Q: What are we starting from, and how does it sit on the target?

A: The target is a glyoxalase/fosfomycin resistance/dioxygenase domain-containing protein from Bacillota, possibly one domain of it. The binder is a nanobody, numbered sequentially along its chain, and it starts without a reliable placement on the target. All structures and binding effects here are computed predictions, not measurements.

Q: So these are the sequences. The target is: MILGVHHISFIVSSEKCVEFYKILGFTEFYRKERAYDLIILLEGYGIQLELFVDPRHPKRAEAMDEPLGLRHMAFKVANIECEIERLSNACNLQLDHELQVDKISADWIGERYVFIRDLDGNVVELHE

The starting nanobody is: EVQLVESGGGLVQAGGSLRLSCVASGITVSDRRMAWYRQPPGNERDWVATIGTLGTDYADSVKGRFTVSRDNAKNTLYLQMNSLEPEDTATYYCWDFWDAIWGQGTLVTVSS

Structure prediction before any mutation:
Amino acid sequence: MILGVHHISFIVSSEKCVEFYKILGFTEFYRKERAYDLIILLEGYGIQLELFVDPRHPKRAEAMDEPLGLRHMAFKVANIECEIERLSNACNLQLDHELQVDKISADWIGERYVFIRDLDGNVVELHE
Amino acid sequence: EVQLVESGGGLVQAGGSLRLSCVASGITVSDRRMAWYRQPPGNERDWVATIGTLGTDYADSVKGRFTVSRDNAKNTLYLQMNSLEPEDTATYYCWDFWDAIWGQGTLVTVSS
Repeated sequence: MILGVHHISFIVSSEKCVEFYKILGFTEFYRKERAYDLIILLEGYGIQLELFVDPRHPKRAEAMDEPLGLRHMAFKVANIECEIERLSNACNLQLDHELQVDKISADWIGERYVFIRDLDGNVVELHE
Repeated sequence: EVQLVESGGGLVQAGGSLRLSCVASGITVSDRRMAWYRQPPGNERDWVATIGTLGTDYADSVKGRFTVSRDNAKNTLYLQMNSLEPEDTATYYCWDFWDAIWGQGTLVTVSS
């Protein structure tokens, strides 16, 4: 019997990108230095993130084509404008990074959402 | 602003030695997990050596021939390359695991 989602795993280029996910509200509980990369495990919101810090991987192709596969994670939030403000301030202060925030839109059934991006350009959705 | 500037590359005969330097600004190299990568002509960037809190590690192809080190007074990361082989020909880059910025690299050419 499947009991739920245990973790989501992805590759990031830097430890600063890992800190972005901590600003989203995840907490680091494990890290392992390997010769050629760094593995960091975060937990929050009933799931784990398994992040590989490895700069050898190419950036996602920008805008020309979306590859087949997973598009993004979406997080449920109480209020989009409040989260944008909190995240923008924290990213600027802690990471010297200006948060990329798209236009707030309505989804297929009329609920509000917005796309933001991590430091590597990976899409994260905030959804009310 | 963080900057990493590689230097010390050049043309060297097989069996020779070179020492590469990576001068850092905006960070303190002794506080960081850092690495050397290389990109052979027409190929992907490959890992060479890492220096971190638990010591050093090397790719199998360079183990015993290359040594990574730091000079805290000069805020500089080094890669000492001995017994060079033509297969070591590449552009060499230093890397700070905190940042996502690559420098311009330094070209090493090993002639037979």

Each design is compared with the best so far, the parent. What does T53R+F97M do?

A: T53 in CDR2 and F97 in CDR3 have no dependable contacts to begin with. The pair is predicted to be harmful. The binder remains unsettled, so contacts cannot explain why.

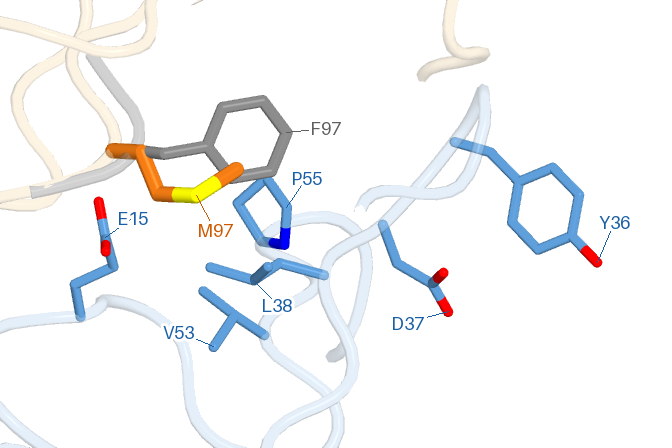
F97M near target E15, Y36, V53 and P55, with the old side chain gray, the new one orange and target residues blue. The close-ups each come from a single predicted structure, whose polar contacts are dashed; the text goes by what most predictions agree on, which may be fewer bonds.

Q: What about L54K+W98Q, in the same two loops?

A: Neither old residue has a known partner. These swaps are predicted to be harmless, ranking about level with the parent. Trading two hydrophobic side chains for polar ones yields no clear binding mode, and the parent stays.

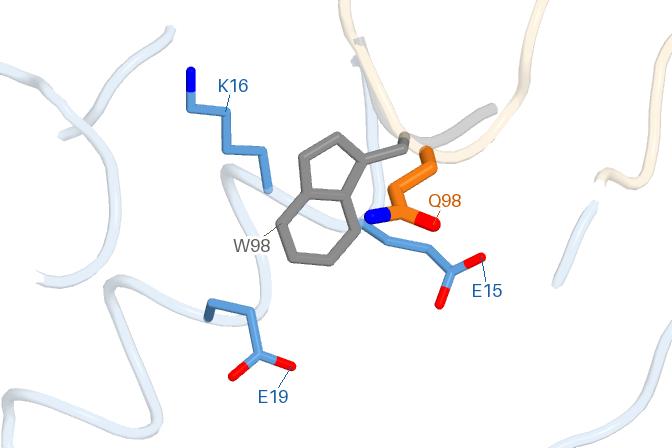
W98Q beside target E15, K16 and E19.

Q: And W98I+D99Y?

A: These CDR3 neighbors also lack defined contacts. The calculation disfavors the design, and its placement is too uncertain to suggest a cause.

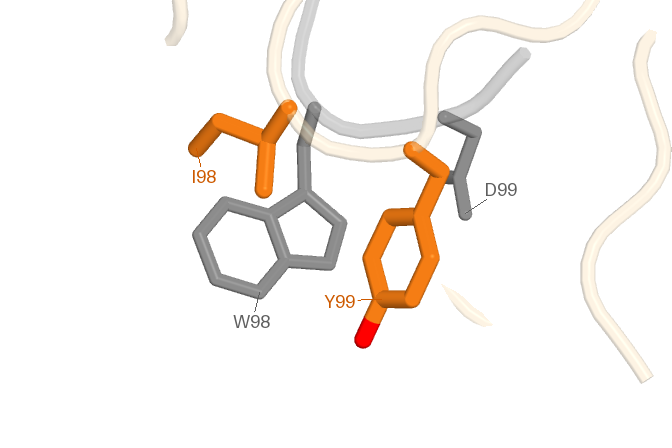
W98I+D99Y, with the old binder laid onto the new pose and no target residue close enough to draw.

Q: How does R33K+T53R+A100E fare?

A: It changes one residue in each CDR, none with an established contact. The combination is predicted to be damaging, again without a trustworthy pose. T53R appears in two disfavored designs, but never alone.

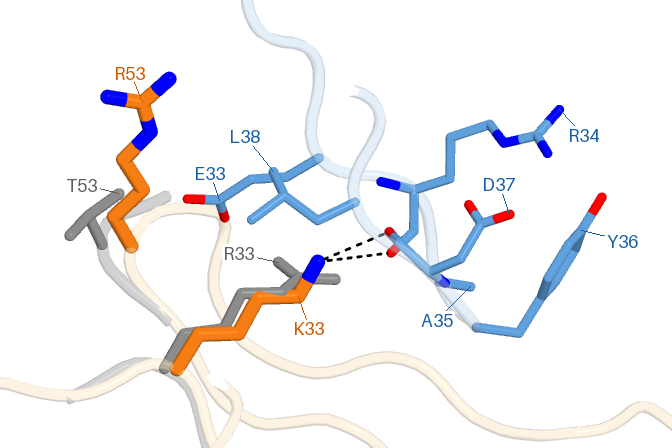
R33K and T53R near target residues E33 to L38.

Q: What happens with L54T+F97Y?

A: L54 and F97 have no assignable partners. Replacing them is predicted to be helpful, and this becomes the parent. The binder now has a credible pose, with T54 hydrogen-bonding to target E33. Y97 makes a backbone-to-backbone hydrogen bond with target E15, bonds to the backbone of target Y36, and rests against target D37, V53 and P55. Each swap adds a hydroxyl, which may help fix the loops in place, though their effects cannot be separated.

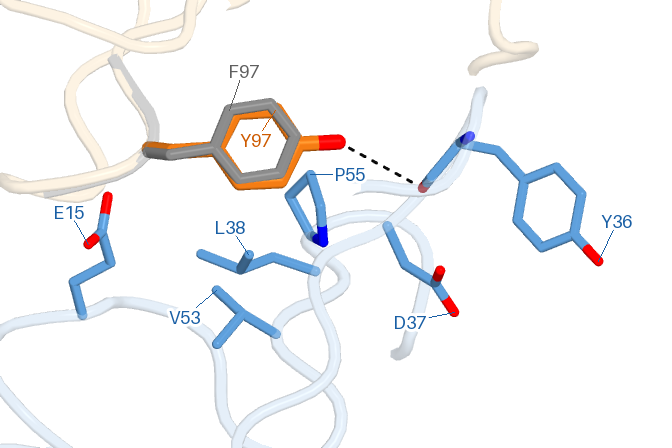
F97Y among target E15, Y36, D37, V53 and P55.

Q: What does D57E+D99Y do to that parent?

A: D57 in CDR2 lies against target A35, and D99 forms a salt bridge with target K16. The change is predicted to be very harmful, and the pose becomes unreliable. Tyrosine cannot supply the charge that pairs with the lysine, a plausible cause, although the longer E57 may contribute.

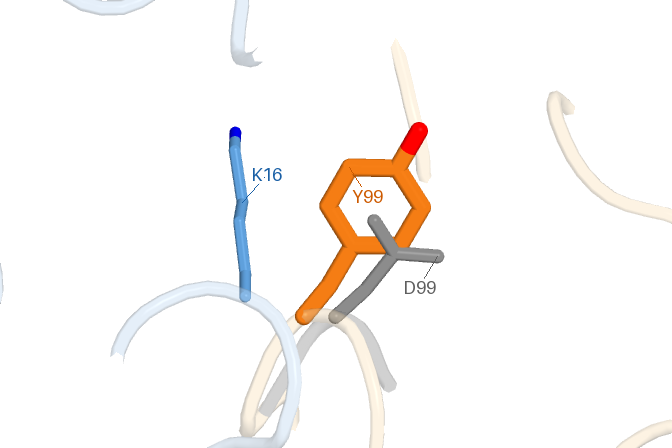
D99Y beside target K16.

Q: And R33G+W95I+Y97S?

A: Binder R33, in CDR1, salt-bridges target E33, touches target L38 and bonds to the backbone of target R34 and D37. W95 in CDR3 rests on target P55, as does Y97, with its two hydrogen bonds. The calculation strongly disfavors this design. No clear placement survives, probably because shrinking three large side chains removes too much contact surface.

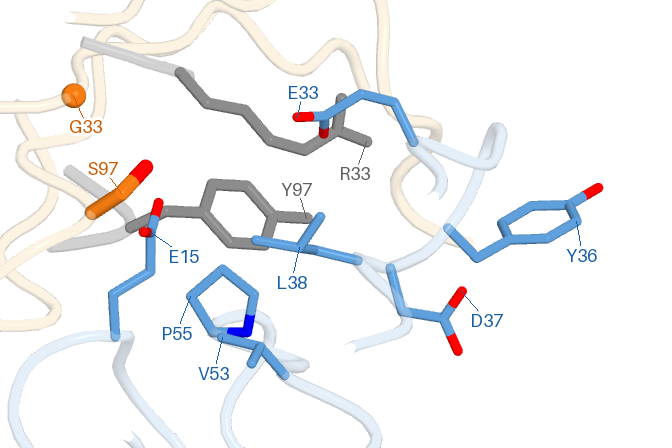
Y97S and R33G near target E15, E33, Y36, L38 and P55.

Q: What about D57P+W98I?

A: D57 touches target A35, while W98 lies along target E15, K16 and E19 and shares a backbone hydrogen bond with K16. The pair is predicted to be damaging, and the pose turns uncertain. Isoleucine may cover that helix poorly, or proline may distort CDR2.

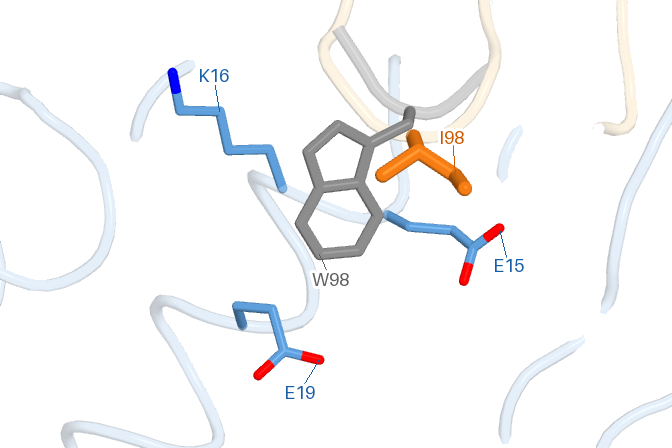
W98I beside target E15, K16 and E19.

Q: How does R33K+T53W fare?

A: R33 holds its salt bridge and backbone bonds, and T53 hydrogen-bonds to target E33, the same glutamate. This design is predicted to be advantageous and becomes the parent. K33 keeps the salt bridge and the bond to target R34, while W53 keeps a backbone bond to target E33 and lies against it. Binder T54 adds a backbone bond there too, T50 meets target A35, and W47 loses its bond to A35. Y97 shifts from target D37 and V53 onto Y36. Closer coverage of the glutamate may explain the gain, though both swaps date from disfavored or unproven settings: R33K has only appeared in company, and T53W is untested alone.

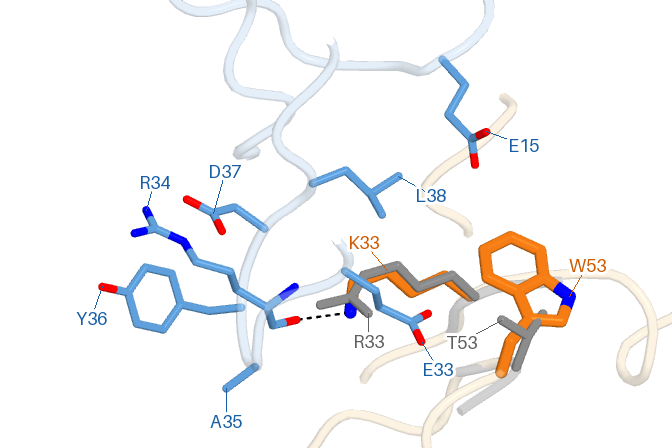
R33K and T53W near target E15 and E33 to L38.

Q: What does W95F do by itself?

A: W95 sits against target P55. The swap is predicted to be very helpful and is carried forward. F95 touches the same proline, and binder W98 gains a backbone-to-backbone bond with target E15. The smaller ring may let CDR3 settle closer to the helix, though the contacts change little for so large an effect.

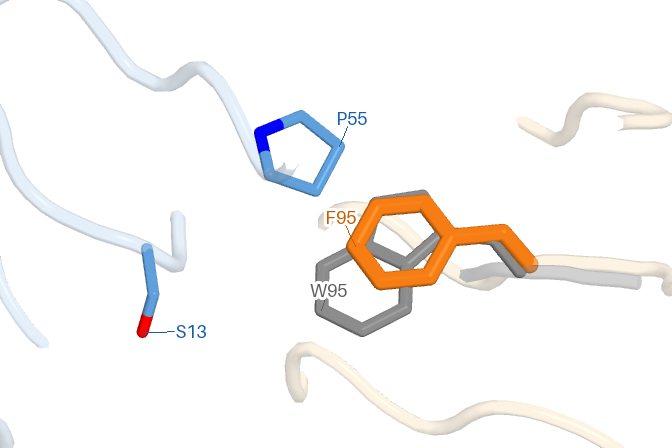
W95F near target S13 and P55.

Q: And T50V+G52Q+D57E, all in CDR2?

A: T50 hydrogen-bonds to the backbone of target A35, G52 grazes target E33, and D57 leans on A35. The set is predicted to be harmful. V50 and E57 both touch A35, but valine has no hydroxyl for the bond, and Q52 only brushes target E33 and R34. Binder K33 gains a bond to the backbone of target D37 but loses its salt bridge, and W53 loses its backbone bond. The added bulk may unseat the loop.

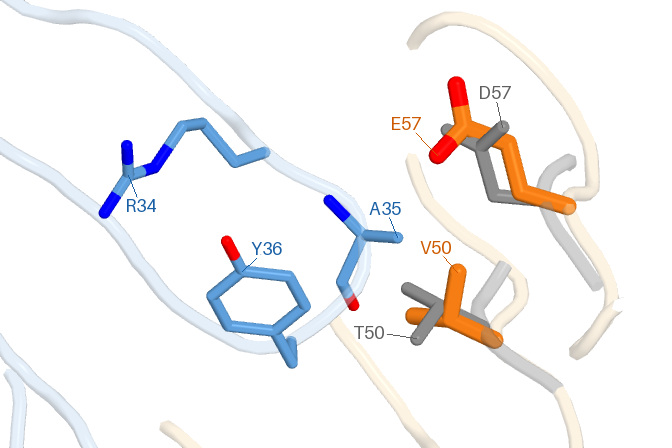
T50V and D57E near target R34, A35 and Y36.

Q: What about K33Y+W53T+F95W?

A: K33 and W53 both engage target E33, and F95 contacts target P55. This design is strongly disfavored by the calculation. Y33 touches target E33 and L38 without a salt bridge, T53 hydrogen-bonds to E33, and W95 still meets P55. Binder Y37 and W47 gain bonds to the target backbone, yet Y97 stops leaning on target Y36 and W98 loses its bond to target E15. Undoing W95F probably accounts for much of the decline.

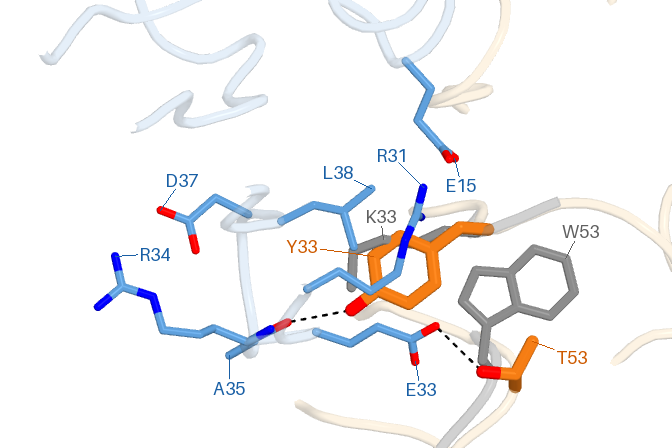
K33Y and W53T near target E33, R34, D37 and L38.

Q: How does F95S+Y97H fare?

A: Both old rings rest on target P55, and Y97 also engages target E15 and Y36. The pair is predicted to be severely damaging, leaving no dependable pose. Proline stacks well against aromatic faces, and these smaller, more polar side chains probably cover it poorly.

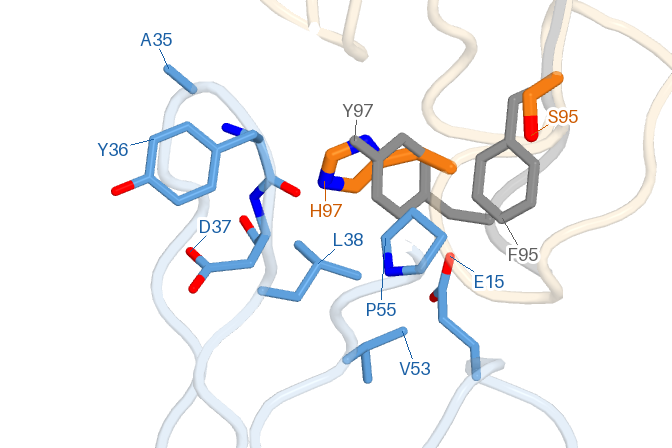
Y97H and F95S near target E15, Y36 and P55, with the variant laid onto the earlier design's pose.

Q: What happens with K33F+W98Y+A100G?

A: K33 salt-bridges target E33, W98 lines the helix at target E15, K16 and E19, and A100 touches target S13 and S14. The calculation favors this design, making it the parent. F33 lies against target E33, D37 and L38, giving up the salt bridge and the bond to target R34. Y98 keeps the helix contacts, G100 only skims the serines, and binder D99 now also presses against target K16. Packing seems able to replace charge at binder position 33, but no single swap can take the credit.

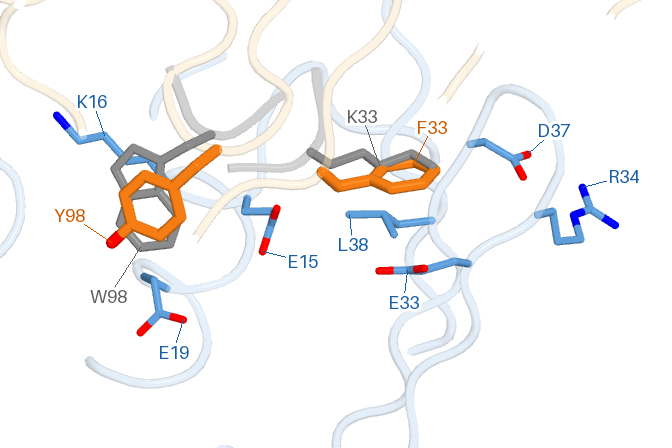
K33F and W98Y near target E15, K16, E19, E33, D37 and L38.

Q: And Y98I alone?

A: Y98 spans target E15, K16 and E19, with backbone bonds to the first two. The swap is predicted to be harmful. I98 keeps both bonds but packs only against E15, and binder D99 loses its packing and salt bridge with K16. A broad ring seems to cover the helix better and help position the neighboring aspartate.

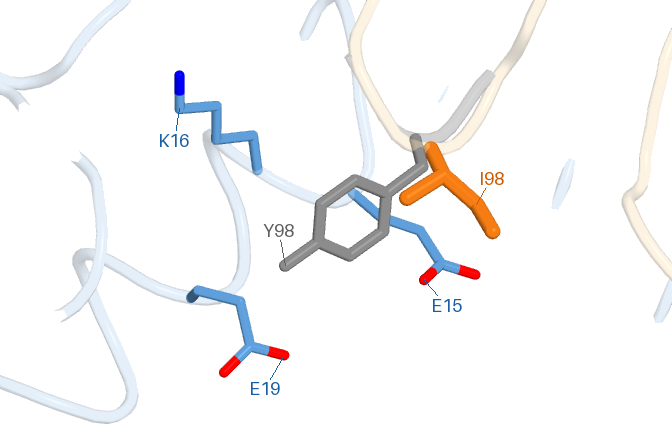
Y98I beside target E15, K16 and E19.

Q: What about Y97E+Y98R?

A: These tyrosines together contact the target helix, Y36 and P55. Replacing them is predicted to be very damaging, and the placement becomes unreliable. Flexible, charged side chains probably cannot reproduce the rings' packing, and E97 may be repelled by nearby target acids.

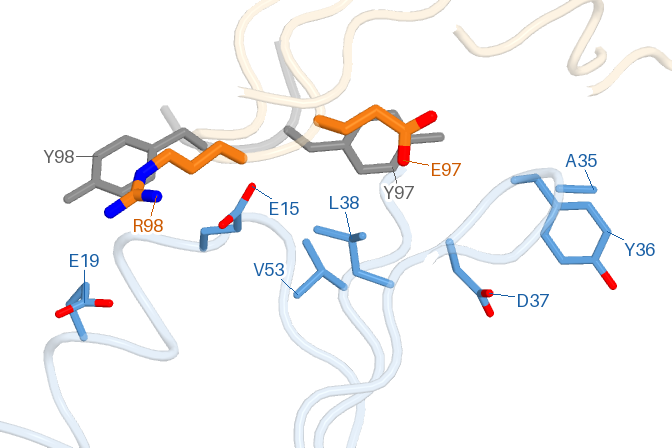
Y97E and Y98R near target E15, E19, Y36 and D37, with the variant laid onto the earlier design's pose.

Q: Which design comes out best overall?

A: The one carrying R33F+T53W+L54T+W95F+F97Y+W98Y+A100G. It is strongly favored over the start and has a confidently predicted interface, though real binding is unknown.

Its sequence is: EVQLVESGGGLVQAGGSLRLSCVASGITVSDRFMAWYRQPPGNERDWVATIGWTGTDYADSVKGRFTVSRDNAKNTLYLQMNSLEPEDTATYYCFDYYDGIWGQGTLVTVSS

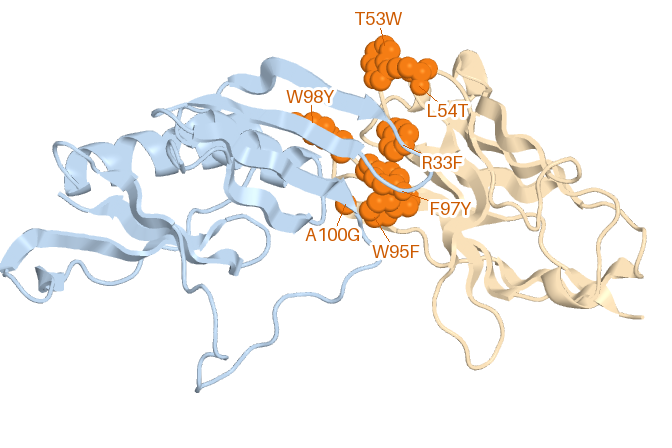
The final complex, with the target pale blue, the binder pale orange and side chains that differ from the start as orange spheres.

Q: What does this target want from a binder?

A: The predictions favor an aromatic CDR3 followed by an acid. Phenylalanine is preferred to tryptophan at binder position 95, meeting target P55 alongside Y97 and framework residues Y37 and W102. Position 98 suits tyrosine or tryptophan along the target helix, with D99 paired to target K16.

Around target E33, they favor phenylalanine or lysine at binder position 33, tryptophan at 53 and a hydrogen-bonding threonine at 54. Binder W47, T50 and D57 hold target A35. These preferences come from combined swaps or modelled contacts, so they are less certain than those at 95 and 98.

The calculation disfavors isoleucine at binder position 98, as well as designs that remove the rings at 95 and 97, put charges at 97 and 98, drop the acid at 99, or enlarge positions 52 and 57 while removing the hydroxyl at 50.